An asparagine on a short helix stands out in this site, ringed by hydrogen bonds from the starting antibody's light chain. The target is a knottin scorpion toxin-like domain-containing protein from seed plants, and the binder is an antibody Fv. All structures and outcomes here are computed, so every effect on binding is a prediction, not a measurement.

Target: MDLSPKLSAVILLLLLLGSTGMECHSQSHRFKGPCVRDANCATVCLTEGFTGGKCEGFRSRCFCIKSC

Starting Fv: VH: EVQLVQSGPELKKPGASVKVSCKASGYTFTSPYMNWVRQAPGQGLEWMGWINTRTGETTYADDFKGRFVFSLDTSVSTAYLQISSLKAEDTAVYYCERLNSYDNWGQGTLVTVSS VL: DIQVTQSPSSLSASVGDRVTITCITSTDILGVLNWYQQKPGKVPKLLISGASTLEPGVPSRFSGSGSGTDFTLTISSLQPEDVATYYCLQSYDSTFTFGQGTKVEIK

Modelled complex:
Amino acid sequence: MDLSPKLSAVILLLLLLGSTGMECHSQSHRFKGPCVRDANCATVCLTEGFTGGKCEGFRSRCFCIKSC
Amino acid sequence: EVQLVQSGPELKKPGASVKVSCKASGYTFTSPYMNWVRQAPGQGLEWMGWINTRTGETTYADDFKGRFVFSLDTSVSTAYLQISSLKAEDTAVYYCERLNSYDNWGQGTLVTVSS
Amino acid sequence: DIQVTQSPSSLSASVGDRVTITCITSTDILGVLNWYQQKPGKVPKLLISGASTLEPGVPSRFSGSGSGTDFTLTISSLQPEDVATYYCLQSYDSTFTFGQGTKVEIK
């Protein structure tokens, strides 16, 4: 079963459409301690090349955010 | 409305113990950090540590490792600070503060340690 | 524990003056610095988080800046209701550290 060029192009287009106007989230690698204030997370995330950050989950982890 | 209501003032002799309570209302108690902050008379704020109100995990600042113990009773949404072997320099106002999101402070509890 | 040095310890200024308060940390804290205001006889109040993000309801005359180890709180035009002690808090590490405070008074 081959993945036809048309199907591959549709999948790529859907991925591109899904990522435009959407947020990409990545757990911060540099944030230490408990993540309790979003602005504190955001400032660390700027140093990692992201545009924002948010504290998430019951483990209080910092997730970095950017448009993708 | 979010409230943190602390127990009333305490007058103690050196060598005694005290347990300060901080009762939370108006939010889910396990969300999930409570700070403790000390302010001696005429002095600045000192961060003492936090307790994770979901897990009971604690972290203490270096100067507060030992005689200071944080604990919880989640059935009544209450955090506690216990100070043992009280010394005169423990005389201070002790605050609880909800760490997560909305800056909420208890009204403070004055503990006075005097011979 | 990360050390925080706050300056000045006190200052006196006139209404309308620009006031600047500085905190220096012993290590890079990646901008994870909060500013608190404590008016006489009151509990502390969070003004700024993430070095520069103003909390809701805080007047726009307050601003924060800085990065690395050097951070500044600025009051662009001091008002009578700004008489208070101001504290920075580093909250980057698993333990937090307050600066020693800056008492602000009106001349």

Numbering runs sequentially along each chain, not by an antibody scheme. The asparagine is the target's N40, and the loop before its helix presents P34, V36 and R37. Each trial mutates the incumbent, the best design so far.

Q: Does light-chain L30P strengthen or weaken the predicted complex?

A: It weakens it. The CDR-L1 leucine rests against the target's R30 and V44, while the proline variant cannot be placed reliably. Proline probably shortens that nonpolar reach or constrains the loop. The starting design stays.

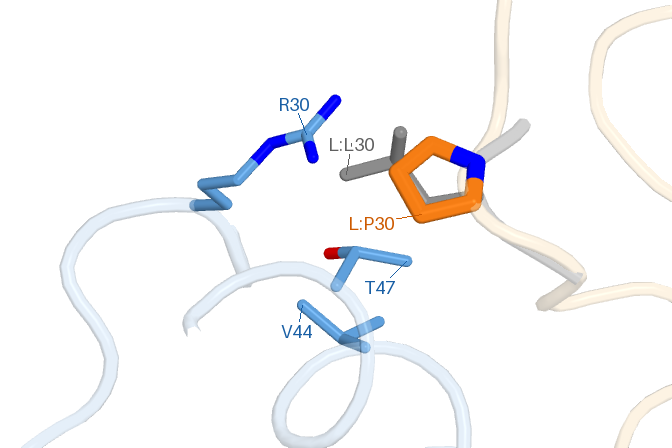
Light-chain L30P near target R30, V44 and T47, with the old side chain gray, the new one orange and target residues blue. Here and below, any dashes link polar atoms that lie close in one sampled model; only those that persist from model to model count as bonds in the text.

Q: With heavy-chain R54D and L99G, does predicted binding drop?

A: Yes, it drops, and the pair is discarded. In the incumbent, the CDR-H2 arginine lies against target F58 and the CDR-H3 leucine covers V36. No dependable pose emerges for the variant. Both mutations remove packing surface, so either could be responsible.

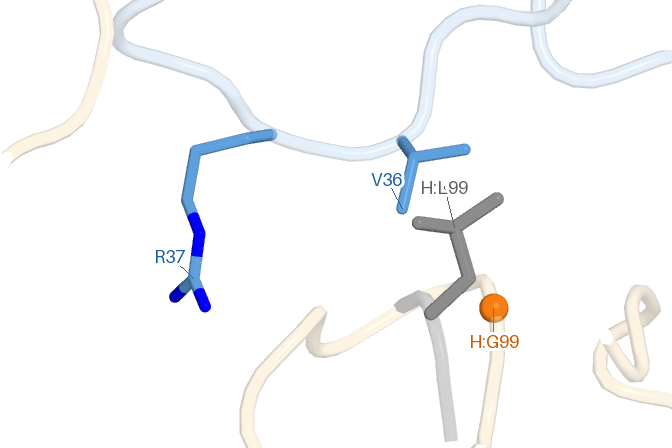
Heavy-chain L99G beside target V36 and R37.

Q: Is the variant with heavy-chain P32V and light-chain G31S predicted to bind more tightly or more loosely?

A: More loosely, so neither is kept. The proline only grazes target S60, and the glycine T43. With the variant's pose uncertain, contacts explain little, though proline and glycine often set loop shape.

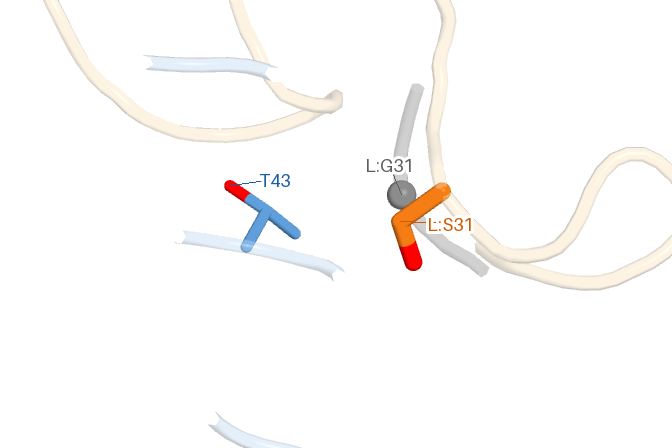
Light-chain G31S next to target T43.

Q: Assume light-chain Y92F is introduced. Is binding predicted to drop?

A: No, it stays about level, and the tyrosine remains. This CDR-L3 residue hydrogen-bonds to the backbone of target R30 and leans on K32. Phenylalanine lacks the hydroxyl and loses the bond but still meets K32, suggesting that the bond adds little.

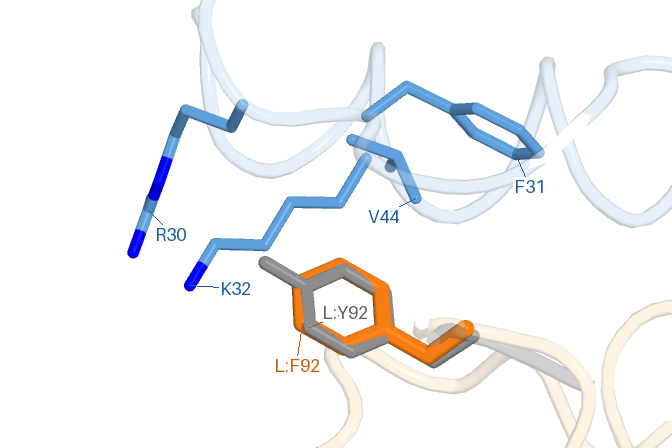
Light-chain Y92F among target R30, F31, K32 and V44.

Q: Does light-chain Y92W help or hurt in the model?

A: Neither, so the incumbent stands. Tryptophan keeps both the R30 bond and the K32 packing, and adds a backbone hydrogen bond with target G33. Each aromatic ring tried seems to serve against the lysine's hydrocarbon stem.

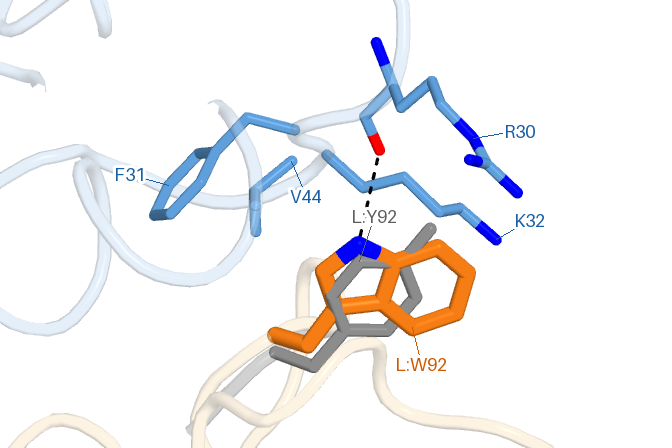
Light-chain Y92W with target R30, F31, K32 and V44.

Q: Do heavy-chain Y33S and light-chain G50S strengthen or weaken the modelled complex?

A: They weaken it and are dropped. The CDR-H1 tyrosine spans target P34, V36 and S60, and the CDR-L2 glycine's backbone bonds to N40. The variant has no trustworthy placement. Serine might cover too little at the first position or crowd the second.

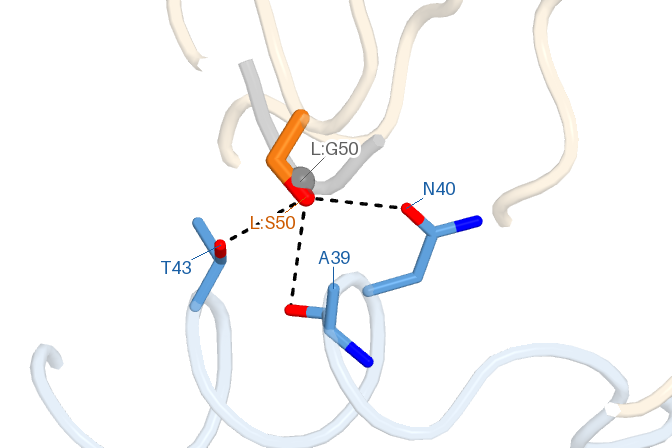
Light-chain G50S facing target A39, N40 and T43.

Q: Judge light-chain L30V with S49Q: does computed binding drop?

A: No, it holds steady, leaving the incumbent unchanged. Valine keeps target V44 but loses R30. Glutamine packs against R37 and A39, which the framework serine only skims. Light-chain Y92 gains a backbone bond with G33, while heavy-chain S101 loses one with V36. Gains and losses may cancel.

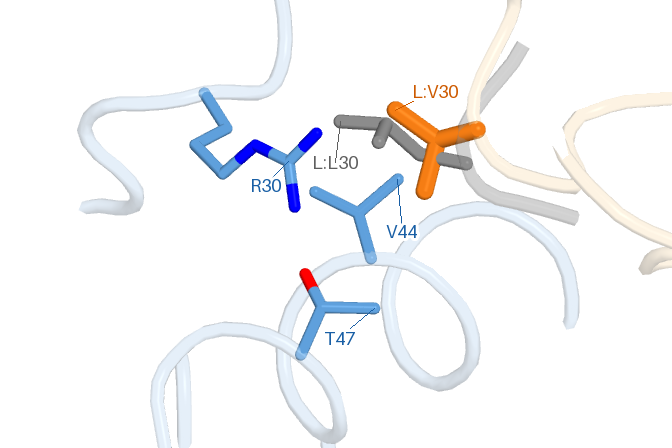
Light-chain L30V near target R30, V44 and T47.

Q: Should light-chain V32I bind more tightly or more loosely than the incumbent?

A: More loosely, by prediction, so valine stays. This CDR-L1 side chain sits against target N40, and the isoleucine variant settles into no clear pose. The space beside the asparagine may be too snug for an extra carbon.

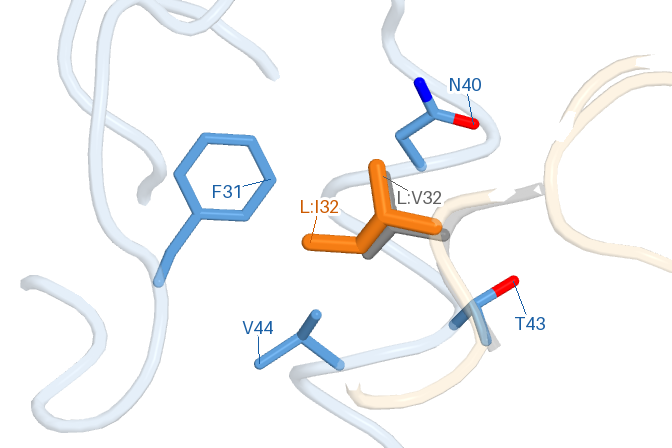
Light-chain V32I among target F31, N40, T43 and V44.

Q: Suppose light-chain S49T and D93T are made. Is binding predicted to fall?

A: No, it stays about level, and neither is adopted. The first threonine firms up a faint contact with target R37. The second, like the CDR-L3 aspartate it replaces, only brushes the loop around K32 and G33. Light-chain Y92 gains the G33 backbone bond, and heavy-chain Y33 leaves S60.

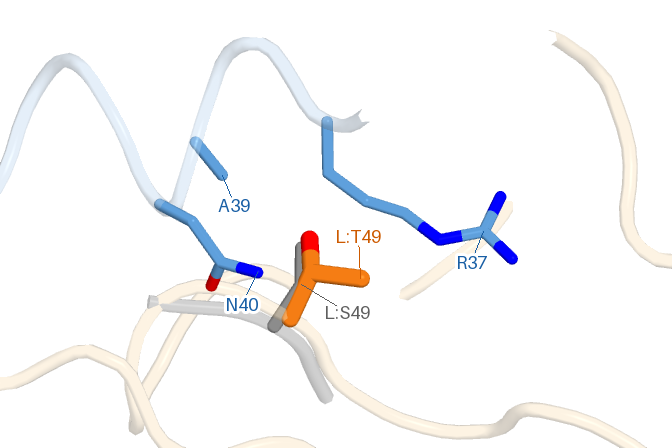
Light-chain S49T beside target R37, A39 and N40.

Q: Are light-chain L30D and T53R predicted to help or hurt?

A: They hurt and are set aside. The leucine meets target R30 and V44, the CDR-L2 threonine meets A39, and the variant's placement is unresolved. Each mutation puts a charge beside a nonpolar residue, a plausible cost in either case.

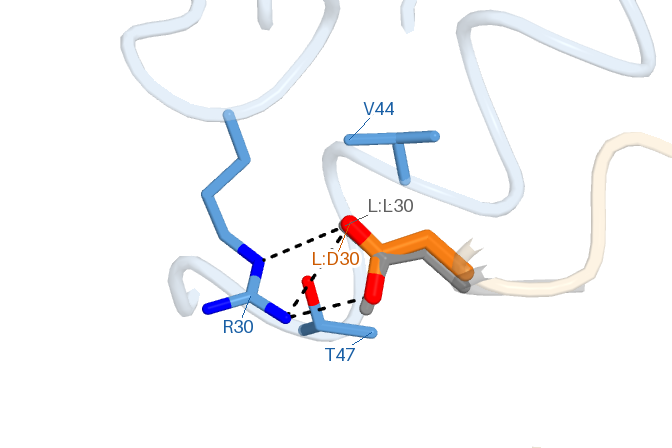
Light-chain L30D with target R30, V44 and T47.

Q: Do heavy-chain Y33L and light-chain N34Q strengthen or weaken the predicted complex?

A: They strengthen it, and this variant becomes the incumbent. Leucine gives up target S60 but still covers P34 and V36, a nonpolar patch that suits it. In CDR-L1, the longer glutamine preserves the hydrogen bond to N40 and also reaches R37. The credit cannot be divided between them.

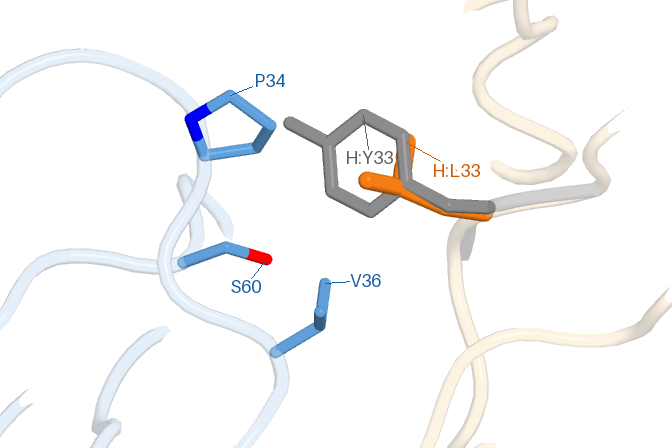
Heavy-chain Y33L against target P34, V36 and S60.

Q: With heavy-chain L99K and light-chain S49Y, does modelled binding drop?

A: Yes, sharply, and both are rejected. The leucine covers target V36, the serine skims R37, A39 and N40, and the variant yields no credible pose. Lysine may be repelled by R37, or tyrosine may overfill a spot that tolerated glutamine and threonine.

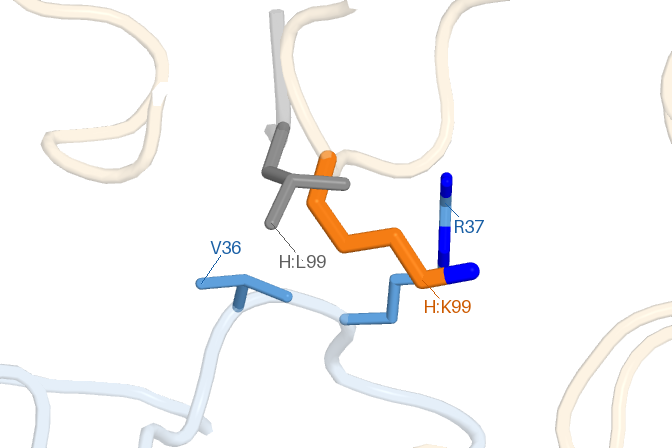
Heavy-chain L99K near target V36 and R37, with the variant laid onto the earlier design's pose.

Q: Is the variant with light-chain L33T and D93E expected to bind more tightly or more loosely?

A: More tightly, and it takes over as incumbent. The mutated residues explain little: position 33 still just grazes target N40, and position 93 the loop around G33. Elsewhere, heavy-chain N52 gains a bond to the F58 backbone, and light-chain S49 packs against R37. That arginine trades salt bridges with heavy-chain E97 and D103 for one with light-chain E55, while heavy-chain L33 leaves V36. The benefit may come from this reseating.

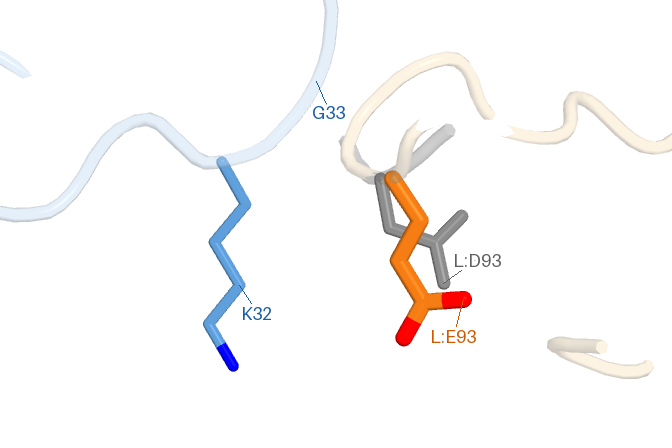
Light-chain D93E near target K32 and G33.

Q: Assume heavy-chain L33S and L99W are introduced. Is binding predicted to drop?

A: Yes, steeply, so the incumbent stays. Serine loses the leucine's hold on target P34, while tryptophan still meets V36 and R37. Heavy-chain N52 and T55 let go of F58, and light-chain V32 of F31. New polar contacts with R37, V36 and T43 evidently fail to compensate. Uncovering P34 is a plausible cause, but tryptophan's bulk could also shift the pose.

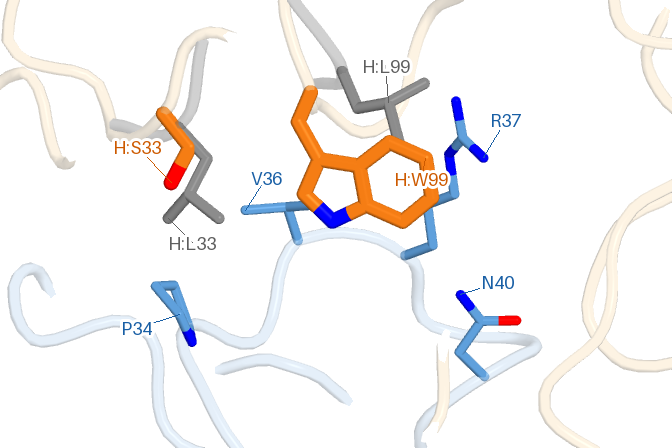
Heavy-chain L99W and L33S with target P34, V36, R37 and N40, the old binder laid onto the new pose.

Q: Does light-chain T53F help or hurt predicted binding?

A: It hurts, and threonine remains. Both side chains touch target A39. With the ring, heavy-chain L33 regains V36, but heavy-chain N52 loses its F58 bond, and light-chain V32 and S49 lose F31 and R37. A large residue here may nudge the helix out of position, which would also fit the arginine variant.

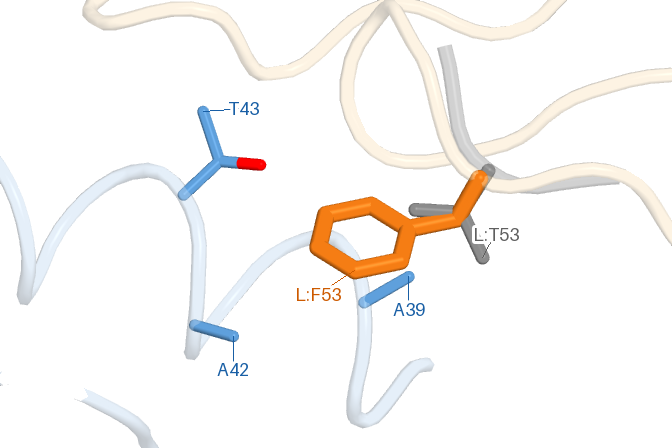
Light-chain T53F beside target A39, A42 and T43.

Q: Does heavy-chain S101V strengthen or weaken the computed complex?

A: It does neither and is not kept. At this CDR-H3 position, valine merely skirts target R37, as serine does in the incumbent. Light-chain Q34 recovers a bond to N40, while light-chain L46 slips off R37. The added nonpolar bulk apparently finds no partner.

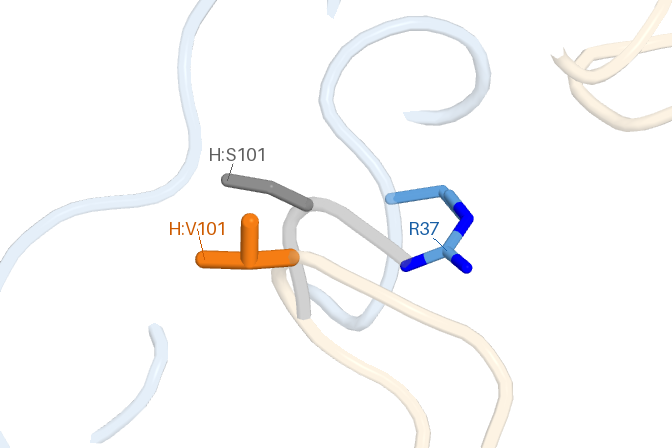
Heavy-chain S101V next to target R37.

Q: Judge heavy-chain S101N: does predicted binding drop?

A: No, it climbs, and the mutation is kept. Where serine only skirts target R37, asparagine packs against R37 and D38, hydrogen-bonds to the side chain and backbone of D38, and pairs backbones with V36. Heavy-chain Y102 gains a backbone bond to R37, and light-chain Q34 engages both R37 and N40. The amide probably supplies reach and polarity together, which neither serine nor valine offers.

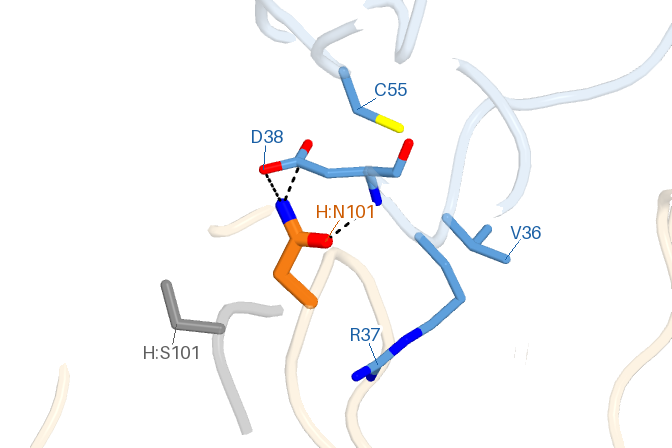
Heavy-chain S101N among target V36, R37, D38 and C55.

The best design overall carries heavy-chain Y33L and S101N with light-chain L33T, N34Q and D93E. It is predicted to bind far better than the start, and its modelled interface is confident.

Final Fv: VH: EVQLVQSGPELKKPGASVKVSCKASGYTFTSPLMNWVRQAPGQGLEWMGWINTRTGETTYADDFKGRFVFSLDTSVSTAYLQISSLKAEDTAVYYCERLNNYDNWGQGTLVTVSS VL: DIQVTQSPSSLSASVGDRVTITCITSTDILGVTQWYQQKPGKVPKLLISGASTLEPGVPSRFSGSGSGTDFTLTISSLQPEDVATYYCLQSYESTFTFGQGTKVEIK

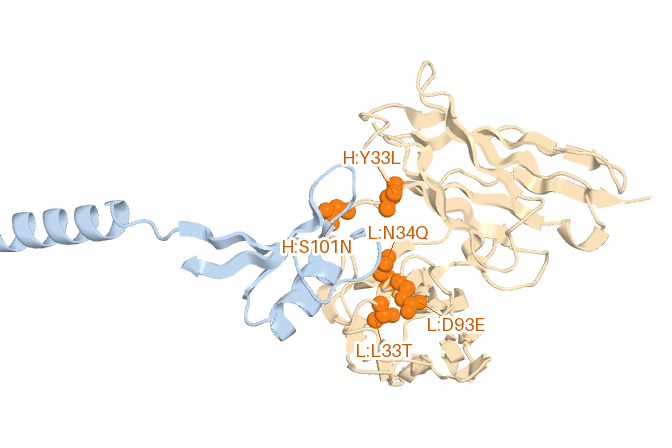
The whole final complex, with the target pale blue, the binder pale orange and side chains that differ from the start as orange spheres.

For this target, the predictions favor close-fitting polar groups at the start of the helix. Target N40 takes hydrogen bonds from light-chain Q34, S91 and the G50 backbone, with light-chain V32 snug alongside. D38 suits an amide at heavy-chain 101, and R37 pairs with the acid of light-chain E55.

On the loops, the models favor nonpolar cover: leucines at heavy-chain 33 and 99 over target P34 and V36, helped by heavy-chain W50 and light-chain F96. Target F58 is held by heavy-chain P32, N52, R54 and T55. K32 accepts an aromatic ring at light-chain 92 and, in the final model, a salt bridge from light-chain E93. V44 suits an aliphatic residue at light-chain 30.

The clearest things to avoid are proline at light-chain 30, isoleucine at light-chain 32 and phenylalanine at light-chain 53. Serine at heavy-chain 33, replacements for heavy-chain L99 and charges facing target V44 or A39 also accompany predicted losses, though only in paired mutations.